A phenylalanine on a helix, flanked by aliphatic side chains with two arginines nearby, marks this site on the MPN domain of UPF0758 protein CA_C1241 from Clostridium acetobutylicum. The binder is a nanobody. Every structure and binding effect described here comes from computation rather than experiment.

Target: KITSPKEAANLVMEQLRSFNKEHLYVIMLNTKNIVIKISDVSVGSLNSSIVHPREVYVEPILKHAASIILCHNHPSGDPKPSNEDLNITKRLYECSKFIGIELLDHIIIGDGIYISLKEEGLL

Starting nanobody: QLQLVESGGGLVQAGGSLRLSCTASGSADVMGWFRQGPGKEREFVAVIFVDVSLTYYVDSVKGRFTISRDNAKNTLYLQMNSLKSEDTAVYYCAALVFSPPGNQSYWGKGTRVTVSS

Modelled complex:
């Protein structure tokens, strides 16, 4: 059960912090915020022209998720969001409102540290 | 500009069936149905990802409603079976076109469905 950005970050930190390329994880949650599944949906530099919303939302739809949390790493160890991170987040958030599967947060994982875009007011 | 025109609304008795149609003037990546009941906010009903034919429904309509699409006619359907009074609402067709860096959403004017006891 996930009730905070810290809990979500802790769940994926050790896997994501160790990657030498950017990985995008989708954490799928039910109506009680219990994790249904975590999927790795993209490897390589994230940008809005490469990350297509259907690649993010297909499996949450198939698994009947109520909500999702996005997590990706910065291999540099610095979780500061880039402009591309903000653009992708906005695009996926707009899609979530249309599809009816809530995007709760986008968490950026560095080396033992994280940033929650929701806590920063950027979601 | 993508235009969406709904049809098929009307008065139906509880337990009955109704089929809604939505004709689109062009292509969309995601299409869906939303509804707004008396004194309520608009709520999601069903969606289809057009290119993979993946569908998703709000829990209250699962097993009773079926979303489908006729690609040749650019027409989206909602088959509504076992209708209940709480299904009374204006039903809106909606479409989402993925257009980086953003998305474009389009909405029809709606078609009224009234379910009587």
């Amino acid at each position: 059960k996930i009730t905070s950005p810290k809990e979500a970050a802790n769940l994926v930190m050790e896997q994501l912090r160790s990657f030498n390329k950017e990985h995008l994880y989708v954490i799928m949650l039910n109506t009680k915020n219990i994790v249904i599944k975590i999927s790795d949906v993209s490897v390589g530099s994230l940008n809005s022209s490469i990350v297509h919303p259907r690649e993010v939302y297909v499996e949450p739809i198939l698994k009947h998720a109520a909500s999702i949390i996005l997590c990706h790493n910065h291999p540099s160890g610095d979780p500061k969001p880039s402009n591309e991170d903000l653009n992708i987040t906005k695009r996926l958030y707009e899609c979530s409102k249309f599809i009816g599967i809530e995007l709760l947060d986008h968490i950026i994982i560095g080396d033992g540290i994280y940033i929650s875009l929701k806590e920063e007011g950027l979601l | 500009q993508l235009q969406l025109v709904e049809s098929g609304g009307g008065l139906v008795q509880a337990g009955g069936s109704l089929r809604l149609s939505c004709t689109a003037s062009g292509s969309a990546d995601v299409m869906g149905w939303f509804r707004q009941g008396p004194g309520k906010e608009r709520e999601f009903v069903a969606v289809i990802f057009v290119d993979v034919s993946l569908t998703y429904y709000v829990d209250s309509v699962k097993g009773r409603f079926t979303i489908s699409r006729d690609n040749a006619k650019n027409t989206l359907y909602l088959q509504m079976n076992s209708l209940k009074s709480e299904d009374t609402a204006v039903y809106y067709c909606a479409a989402l076109v993925f257009s980086p860096p953003g998305n474009q959403s389009y909405w029809g004017k709606g078609t009224r469905v009234t379910v009587s006891s």

Numbering runs sequentially along each chain, not by an antibody scheme. At the start, binder V30, F34, V47, A94 and L96 surround target F98, while binder D51 forms a salt bridge with target R54. The nanobody has an F98 of its own, in CDR3. Each step mutates the template, the best nanobody so far, and is compared with it.

## Step 1: L96M

What does L96M, in CDR3, do to binding?

Prediction: It is computed to be favorable and enters the template. Both side chains rest against target C95 and F98, so the unbranched, more flexible methionine may simply fit that hydrophobic surface better.

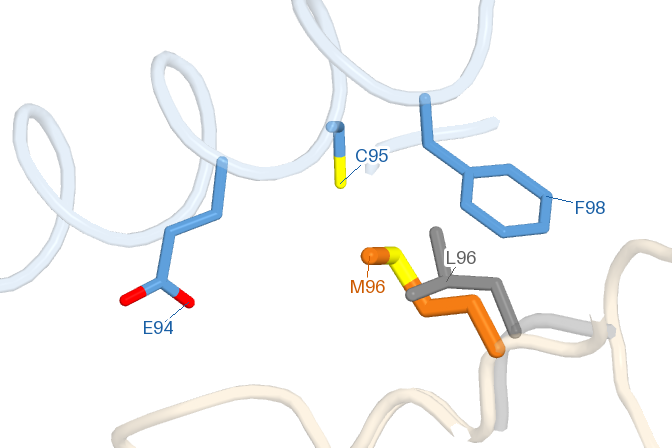
L96M beside target E94, C95 and F98, with the old side chain gray, the new one orange and target residues blue. Throughout, dashed lines are the polar contacts of just the one model drawn; only those that persist from model to model count as bonds in the text.

## Step 2: F49Y

What happens when F49Y adds a hydroxyl in CDR2?

Prediction: The mutation is computed to be unfavorable, and the template stands. Tyrosine keeps the contacts with target R54, I61 and I99 and adds V58, but binder D51 stops packing against R54. The hydroxyl may be awkward to accommodate among mostly nonpolar neighbors.

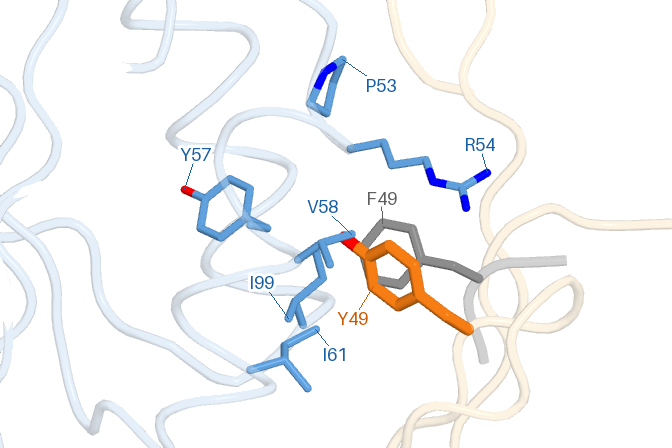
F49Y among target R54, V58, I61 and I99.

## Step 3: F49L and G102Y

How does F49L fare, paired with G102Y in CDR3?

Prediction: The pair is computed to be favorable, and both are kept. Leucine touches target V58 and I61, giving up R54 and I99, and binder D51 again loses its packing on R54, so that loss alone hardly explains the previous step. Binder residue 102 only grazes target R91 either way. Neither mutation can take the credit from this comparison.

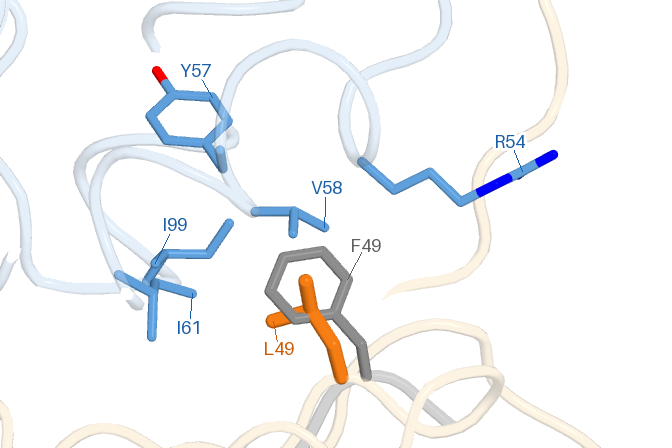
F49L with target R54, V58, I61 and I99.

## Step 4: P101E

Does an acid in CDR3, P101E, make a difference?

Prediction: It is computed to be about neutral and is not kept. Like proline, glutamate only brushes target S48 and R91, forming no salt bridge. Binder S99 and P100 gain backbone hydrogen bonds to R91 and Y56 reaches target G100, while binder N103 loses its packing against R91.

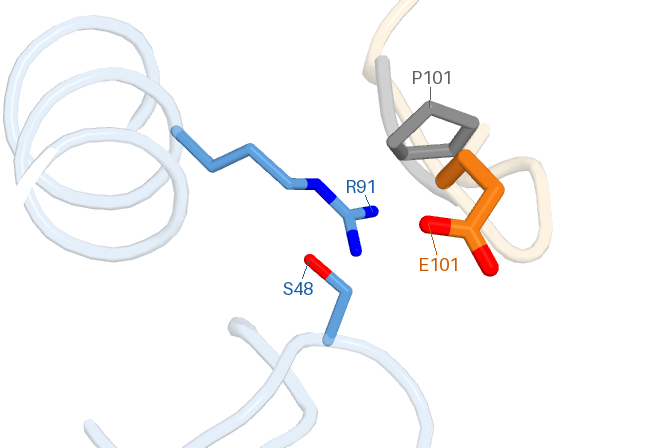
P101E near target S48 and R91.

## Step 5: V47W and L54F

What follows from two aromatics around CDR2, V47W and L54F?

Prediction: Together they are computed to be strongly unfavorable and are dropped. In the template, V47 meets target F98 and I99, and L54 meets target V58, I61 and L62. The variant cannot be placed reliably, so crowding by the larger rings is only a guess.

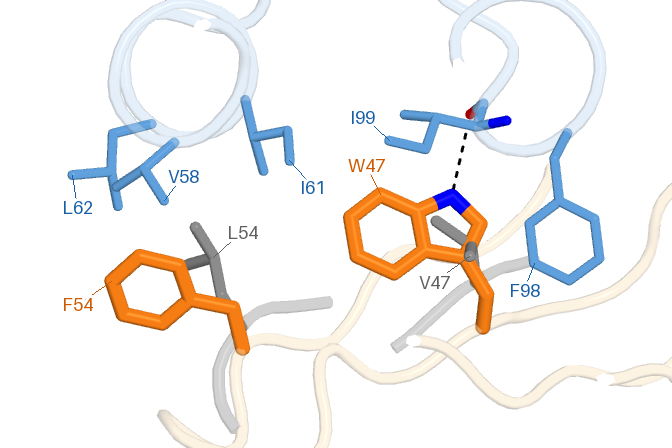
L54F and V47W with target V58, I61, L62, F98 and I99.

## Step 6: M96R and S99R

How does CDR3 respond to two arginines, M96R and S99R?

Prediction: The result is computed to be strongly unfavorable, leaving the template unchanged. No dependable binding arrangement emerges. Plausibly, a charge suits the hydrophobic seat of M96 on target C95 and F98 poorly, and a second at the edge of target R91 adds repulsion.

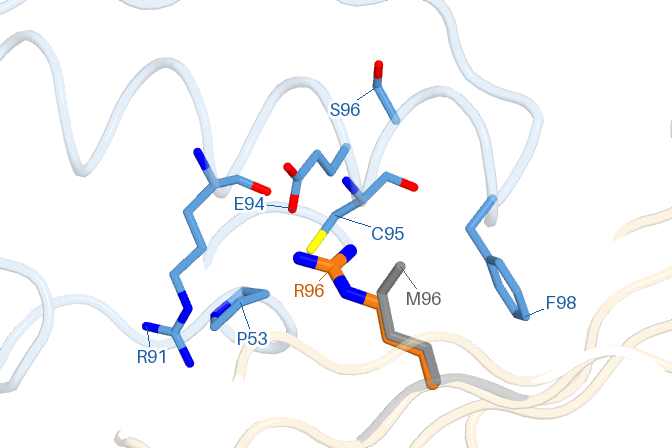
M96R, laid onto the earlier design's pose, near target R91, C95 and F98.

## Step 7: S99L

What about leucine in that loop, S99L?

Prediction: The effect is computed to be roughly neutral, so serine stays. Either residue scarcely reaches target R91, which suggests that leucine finds little surface to cover. Binder D51 regains its packing on target R54 without evident benefit.

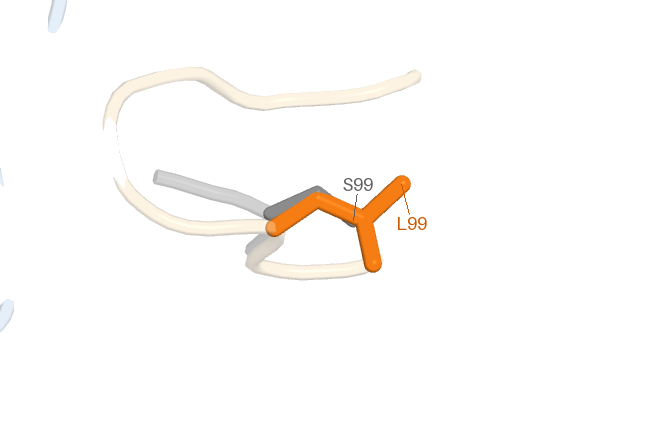
S99L, with no target residue close enough to be drawn.

## Step 8: Y56K, F98K, S99T and P101D

What comes of Y56K, at the end of CDR2, with F98K, S99T and P101D in CDR3?

Prediction: The set is computed to be strongly unfavorable and is discarded. Binder K56 still touches target I61 and I101, but its hydrogen bond moves from the backbone of target A65 to that of G100. Binder F98 lies against target P53 and C95, whereas lysine turns to S49, H52 and R91, where like charges may repel. Binder T99 gains a backbone hydrogen bond to R91, and D101 stays peripheral.

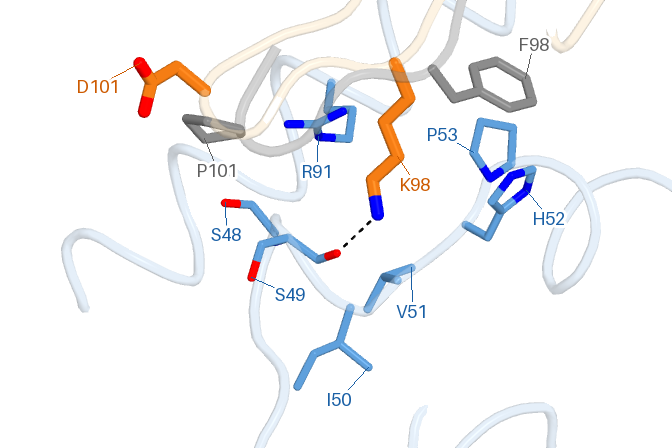
F98K and P101D with target S49, H52, P53 and R91.

## Step 9: M31Y, Y56F, A94F and F98M

What if M31Y, Y56F, A94F and F98M redistribute the aromatic rings?

Prediction: This is computed to be strongly unfavorable, and none is kept. Without a trustworthy pose, the cause stays open. Y56F removes the hydroxyl that can bond to target A65, A94F adds bulk against target F98, and F98M replaces the ring on target P53 and C95. Binder M31 has no consistent target contact to lose.

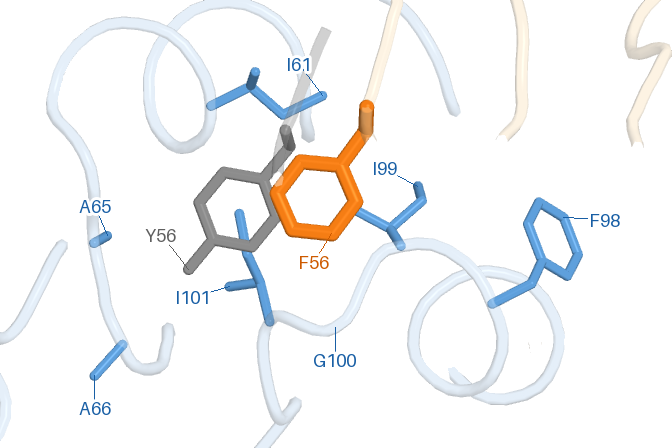
Y56F among target I61, A65, G100 and I101.

## Step 10: D51E

Does lengthening the CDR2 acid with D51E matter?

Prediction: It is computed to be about neutral, and aspartate remains. Both acids form the salt bridge with target R54, so charge appears to matter more than reach.

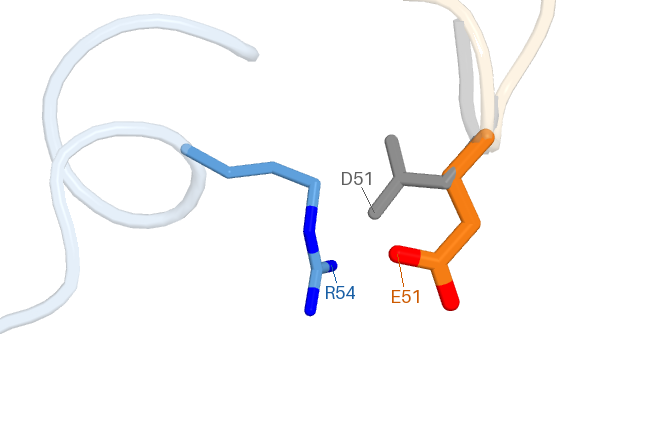
D51E beside target R54.

## Step 11: S99L, P100K, P101E and S105E

How do S99L, P100K, P101E and S105E behave together in CDR3?

Prediction: The combination is computed to be favorable and becomes the template. Binder L99 and K100 hydrogen-bond to target R91 through their backbones, where S99 only skims it and P100 packs against it. Binder E105 closes in on target F98, while E101 stays marginal. Elsewhere, binder Y56 gains target G100 and L54 loses target I61. Similar backbone bonds appear in neutral step 4, so they alone do not explain the gain.

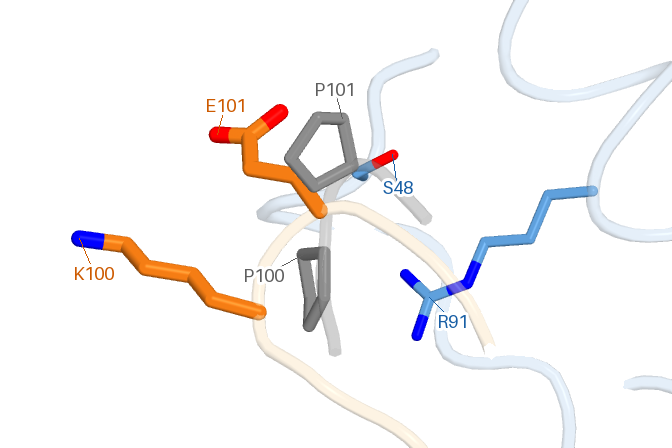
P100K and P101E near target S48 and R91.

## Step 12: A94E and L99Y

What is the effect of A94E, at the base of CDR3, with L99Y?

Prediction: The pair is computed to be strongly unfavorable and is set aside. Binder residue 94 still touches target F98, residue 99 keeps its backbone bond to target R91, and binder F98 gains target C95. The contacts show no loss, but burying a carboxylate beside an aromatic ring may be costly.

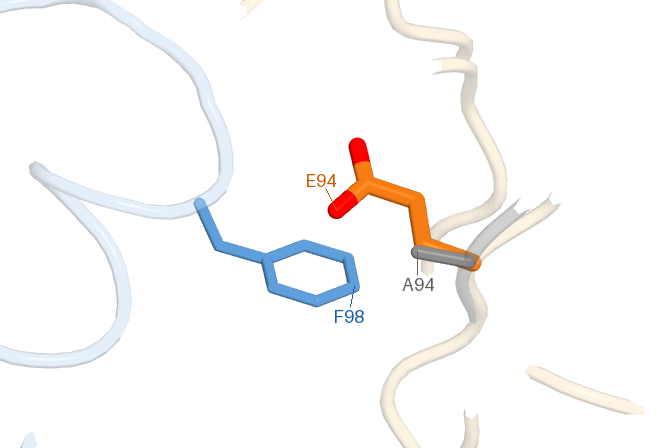
A94E beside target F98.

## Step 13: V30A and V52L

Suppose V30A shortens a CDR1 side chain while V52L lengthens one in CDR2?

Prediction: Together they are computed to be favorable, and both carry forward. Alanine retains the contact with target F98, which binder F44 now also touches. Binder L52 reaches target R54 and V58, where valine has no lasting contact, and L49 releases V58. The added coverage may help, though neither mutation is tested alone.

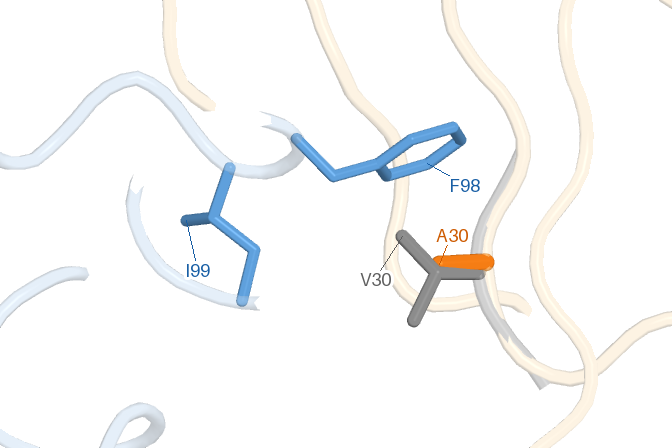
V30A beside target F98 and I99.

## Step 14: K100T and N103Y

Where do K100T and N103Y, both in CDR3, lead?

Prediction: The change is computed to be strongly unfavorable, and the template holds. Binder T100 preserves the backbone bond to target R91 and adds contact with S49. Binder N103 hydrogen-bonds to target R91 and E94, whereas tyrosine merely leans on E94. Binder F98 gains target C95, and F44 loses target F98. The broken polar network is a likely cause.

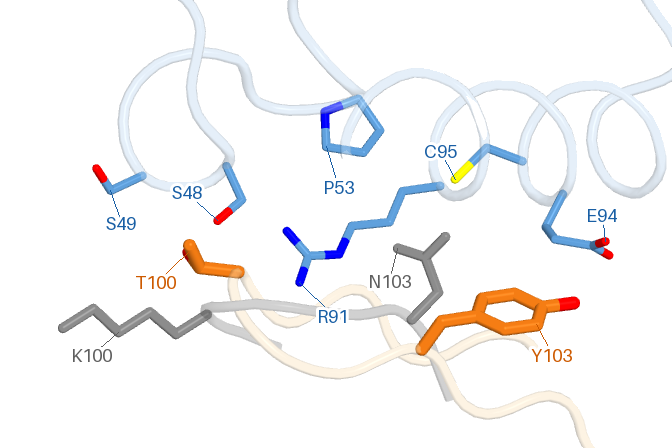
N103Y and K100T with target S49, R91 and E94.

## Step 15: L49F

What happens when L49F restores the original ring?

Prediction: The reversal is computed to be unfavorable, so leucine stays. Phenylalanine touches target R54 and I99 as well as I61, but binder L52 loses target V58. With steps 2 and 3, this suggests that position 49 accommodates leucine better than a ring, even one making more contacts.

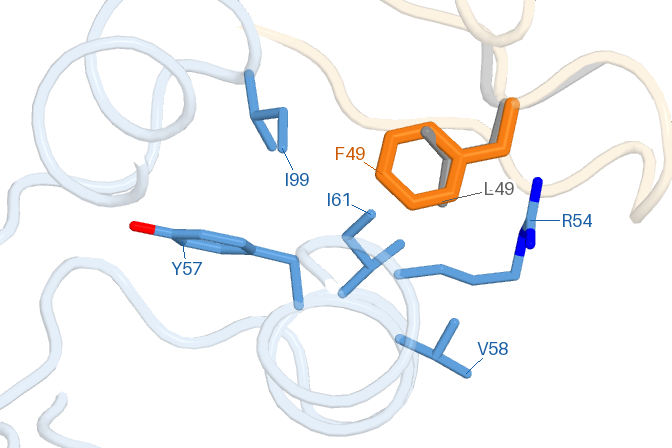
L49F among target R54, V58, I61 and I99.

## Step 16: V47M

How does V47M, at the start of CDR2, compare?

Prediction: It is computed to be essentially neutral and is not adopted. Valine touches target F98 and I99, and methionine only I99. This position seems to allow some variation among nonaromatic hydrophobic side chains.

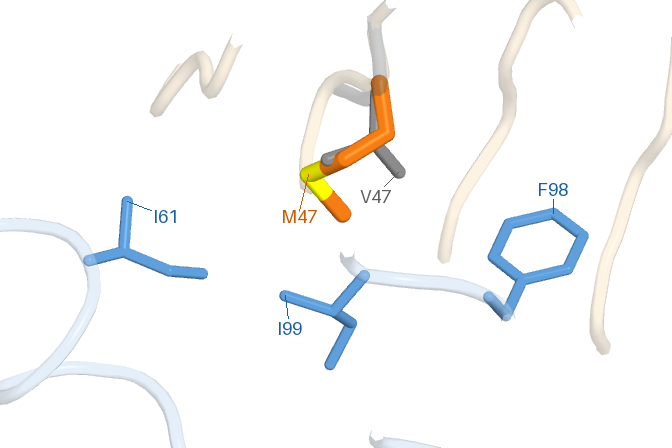
V47M with target I61, F98 and I99.

## Step 17: A30D and L49K

What do charges in CDR1 and CDR2, A30D and L49K, bring?

Prediction: They are computed to be strongly unfavorable as a pair and are left out. The template's A30 and L49 cover target F98 and I61, respectively. The variant has no reliable placement, perhaps because charged groups would shed water there without compensation.

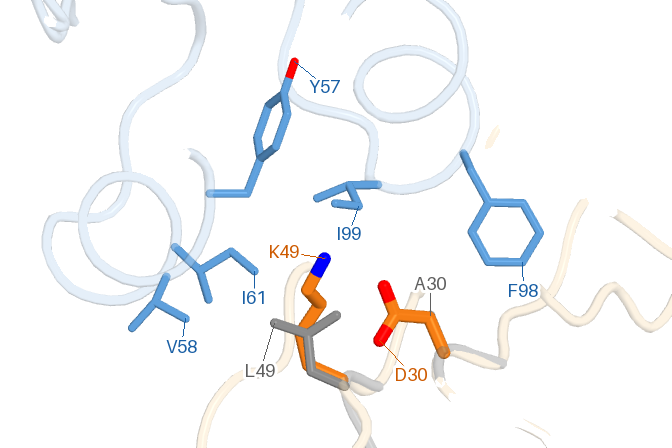
L49K and A30D, laid onto the earlier design's pose, near target V58, I61 and F98.

## Step 18: G32L and D51S

What results from G32L, just after CDR1, together with D51S?

Prediction: The outcome is computed to be strongly unfavorable, and neither is retained. Leucine presses on target F98, which glycine hardly reaches. Binder W107 joins it, but A30 and V47 lose that ring, and N103 loses its hydrogen bond to target E94. Serine also gives up the salt bridge to target R54. Crowding, lost charge pairing or both could be responsible.

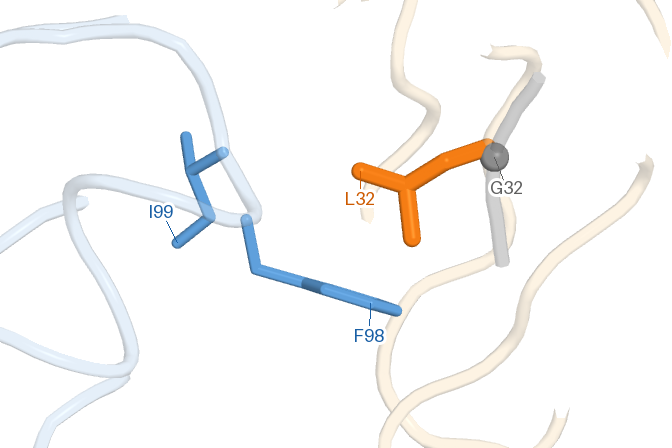
G32L beside target F98 and I99.

## Step 19: G32E, Y56R, E101R and E105R

How does the interface take the new charges of G32E, Y56R, E101R and E105R?

Prediction: The set is computed to be strongly unfavorable, so the template is unchanged. Binder E32 and R105 both move onto target F98, and M96 loses target C95. Binder R56 trades target I61 for I99 and adds a hydrogen bond to the G100 backbone, while binder R101 remains at the fringe of target R91. Burying charges around the target's ring may outweigh the added contacts.

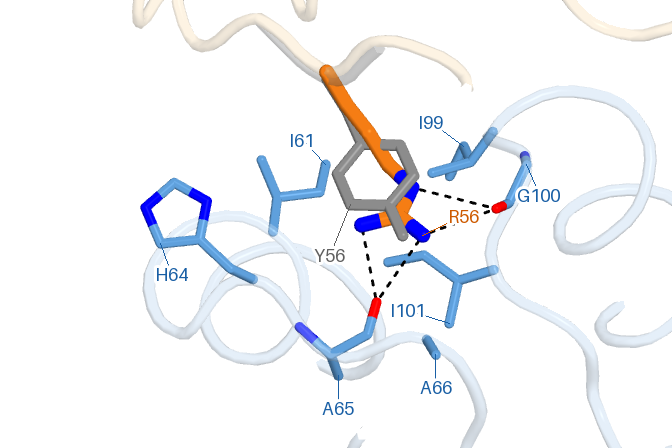
Y56R among target I61, A65, I99, G100 and I101.

## What this target wants

The best design comes from step 13, carries V30A, F49L, V52L, L96M, S99L, P100K, P101E, G102Y and S105E, and is computed to be far more favorable than the start, with a confidently modelled interface.

Final nanobody: QLQLVESGGGLVQAGGSLRLSCTASGSADAMGWFRQGPGKEREFVAVILVDLSLTYYVDSVKGRFTISRDNAKNTLYLQMNSLKSEDTAVYYCAAMVFLKEYNQEYWGKGTRVTVSS

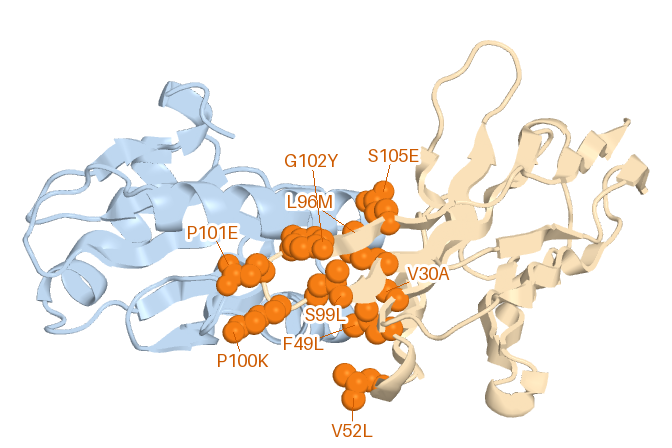
The final complex, with the target pale blue, the binder pale orange and side chains that differ from the start as orange spheres.

The predictions favor a nonpolar pocket for target F98, built from binder A30, F34, F44, V47, A94 and M96, with methionine preferred over leucine at 96. Along target V58, I61 and L62, they favor binder leucines at 49, 52 and 54, beside a Y56 that both packs and hydrogen-bonds to the backbone of target A65.

At the polar rim, the favored design pairs target R54 with binder D29 and an acid at 51, of either length. It holds target R91 through the binder backbone at 99 and 100, and both R91 and E94 through binder N103.

The predictions argue against aromatic rings at binder position 49. Less certainly, because those mutations come in groups, they argue against charge or extra bulk inside the pocket and against replacing N103 or removing the acid at 51.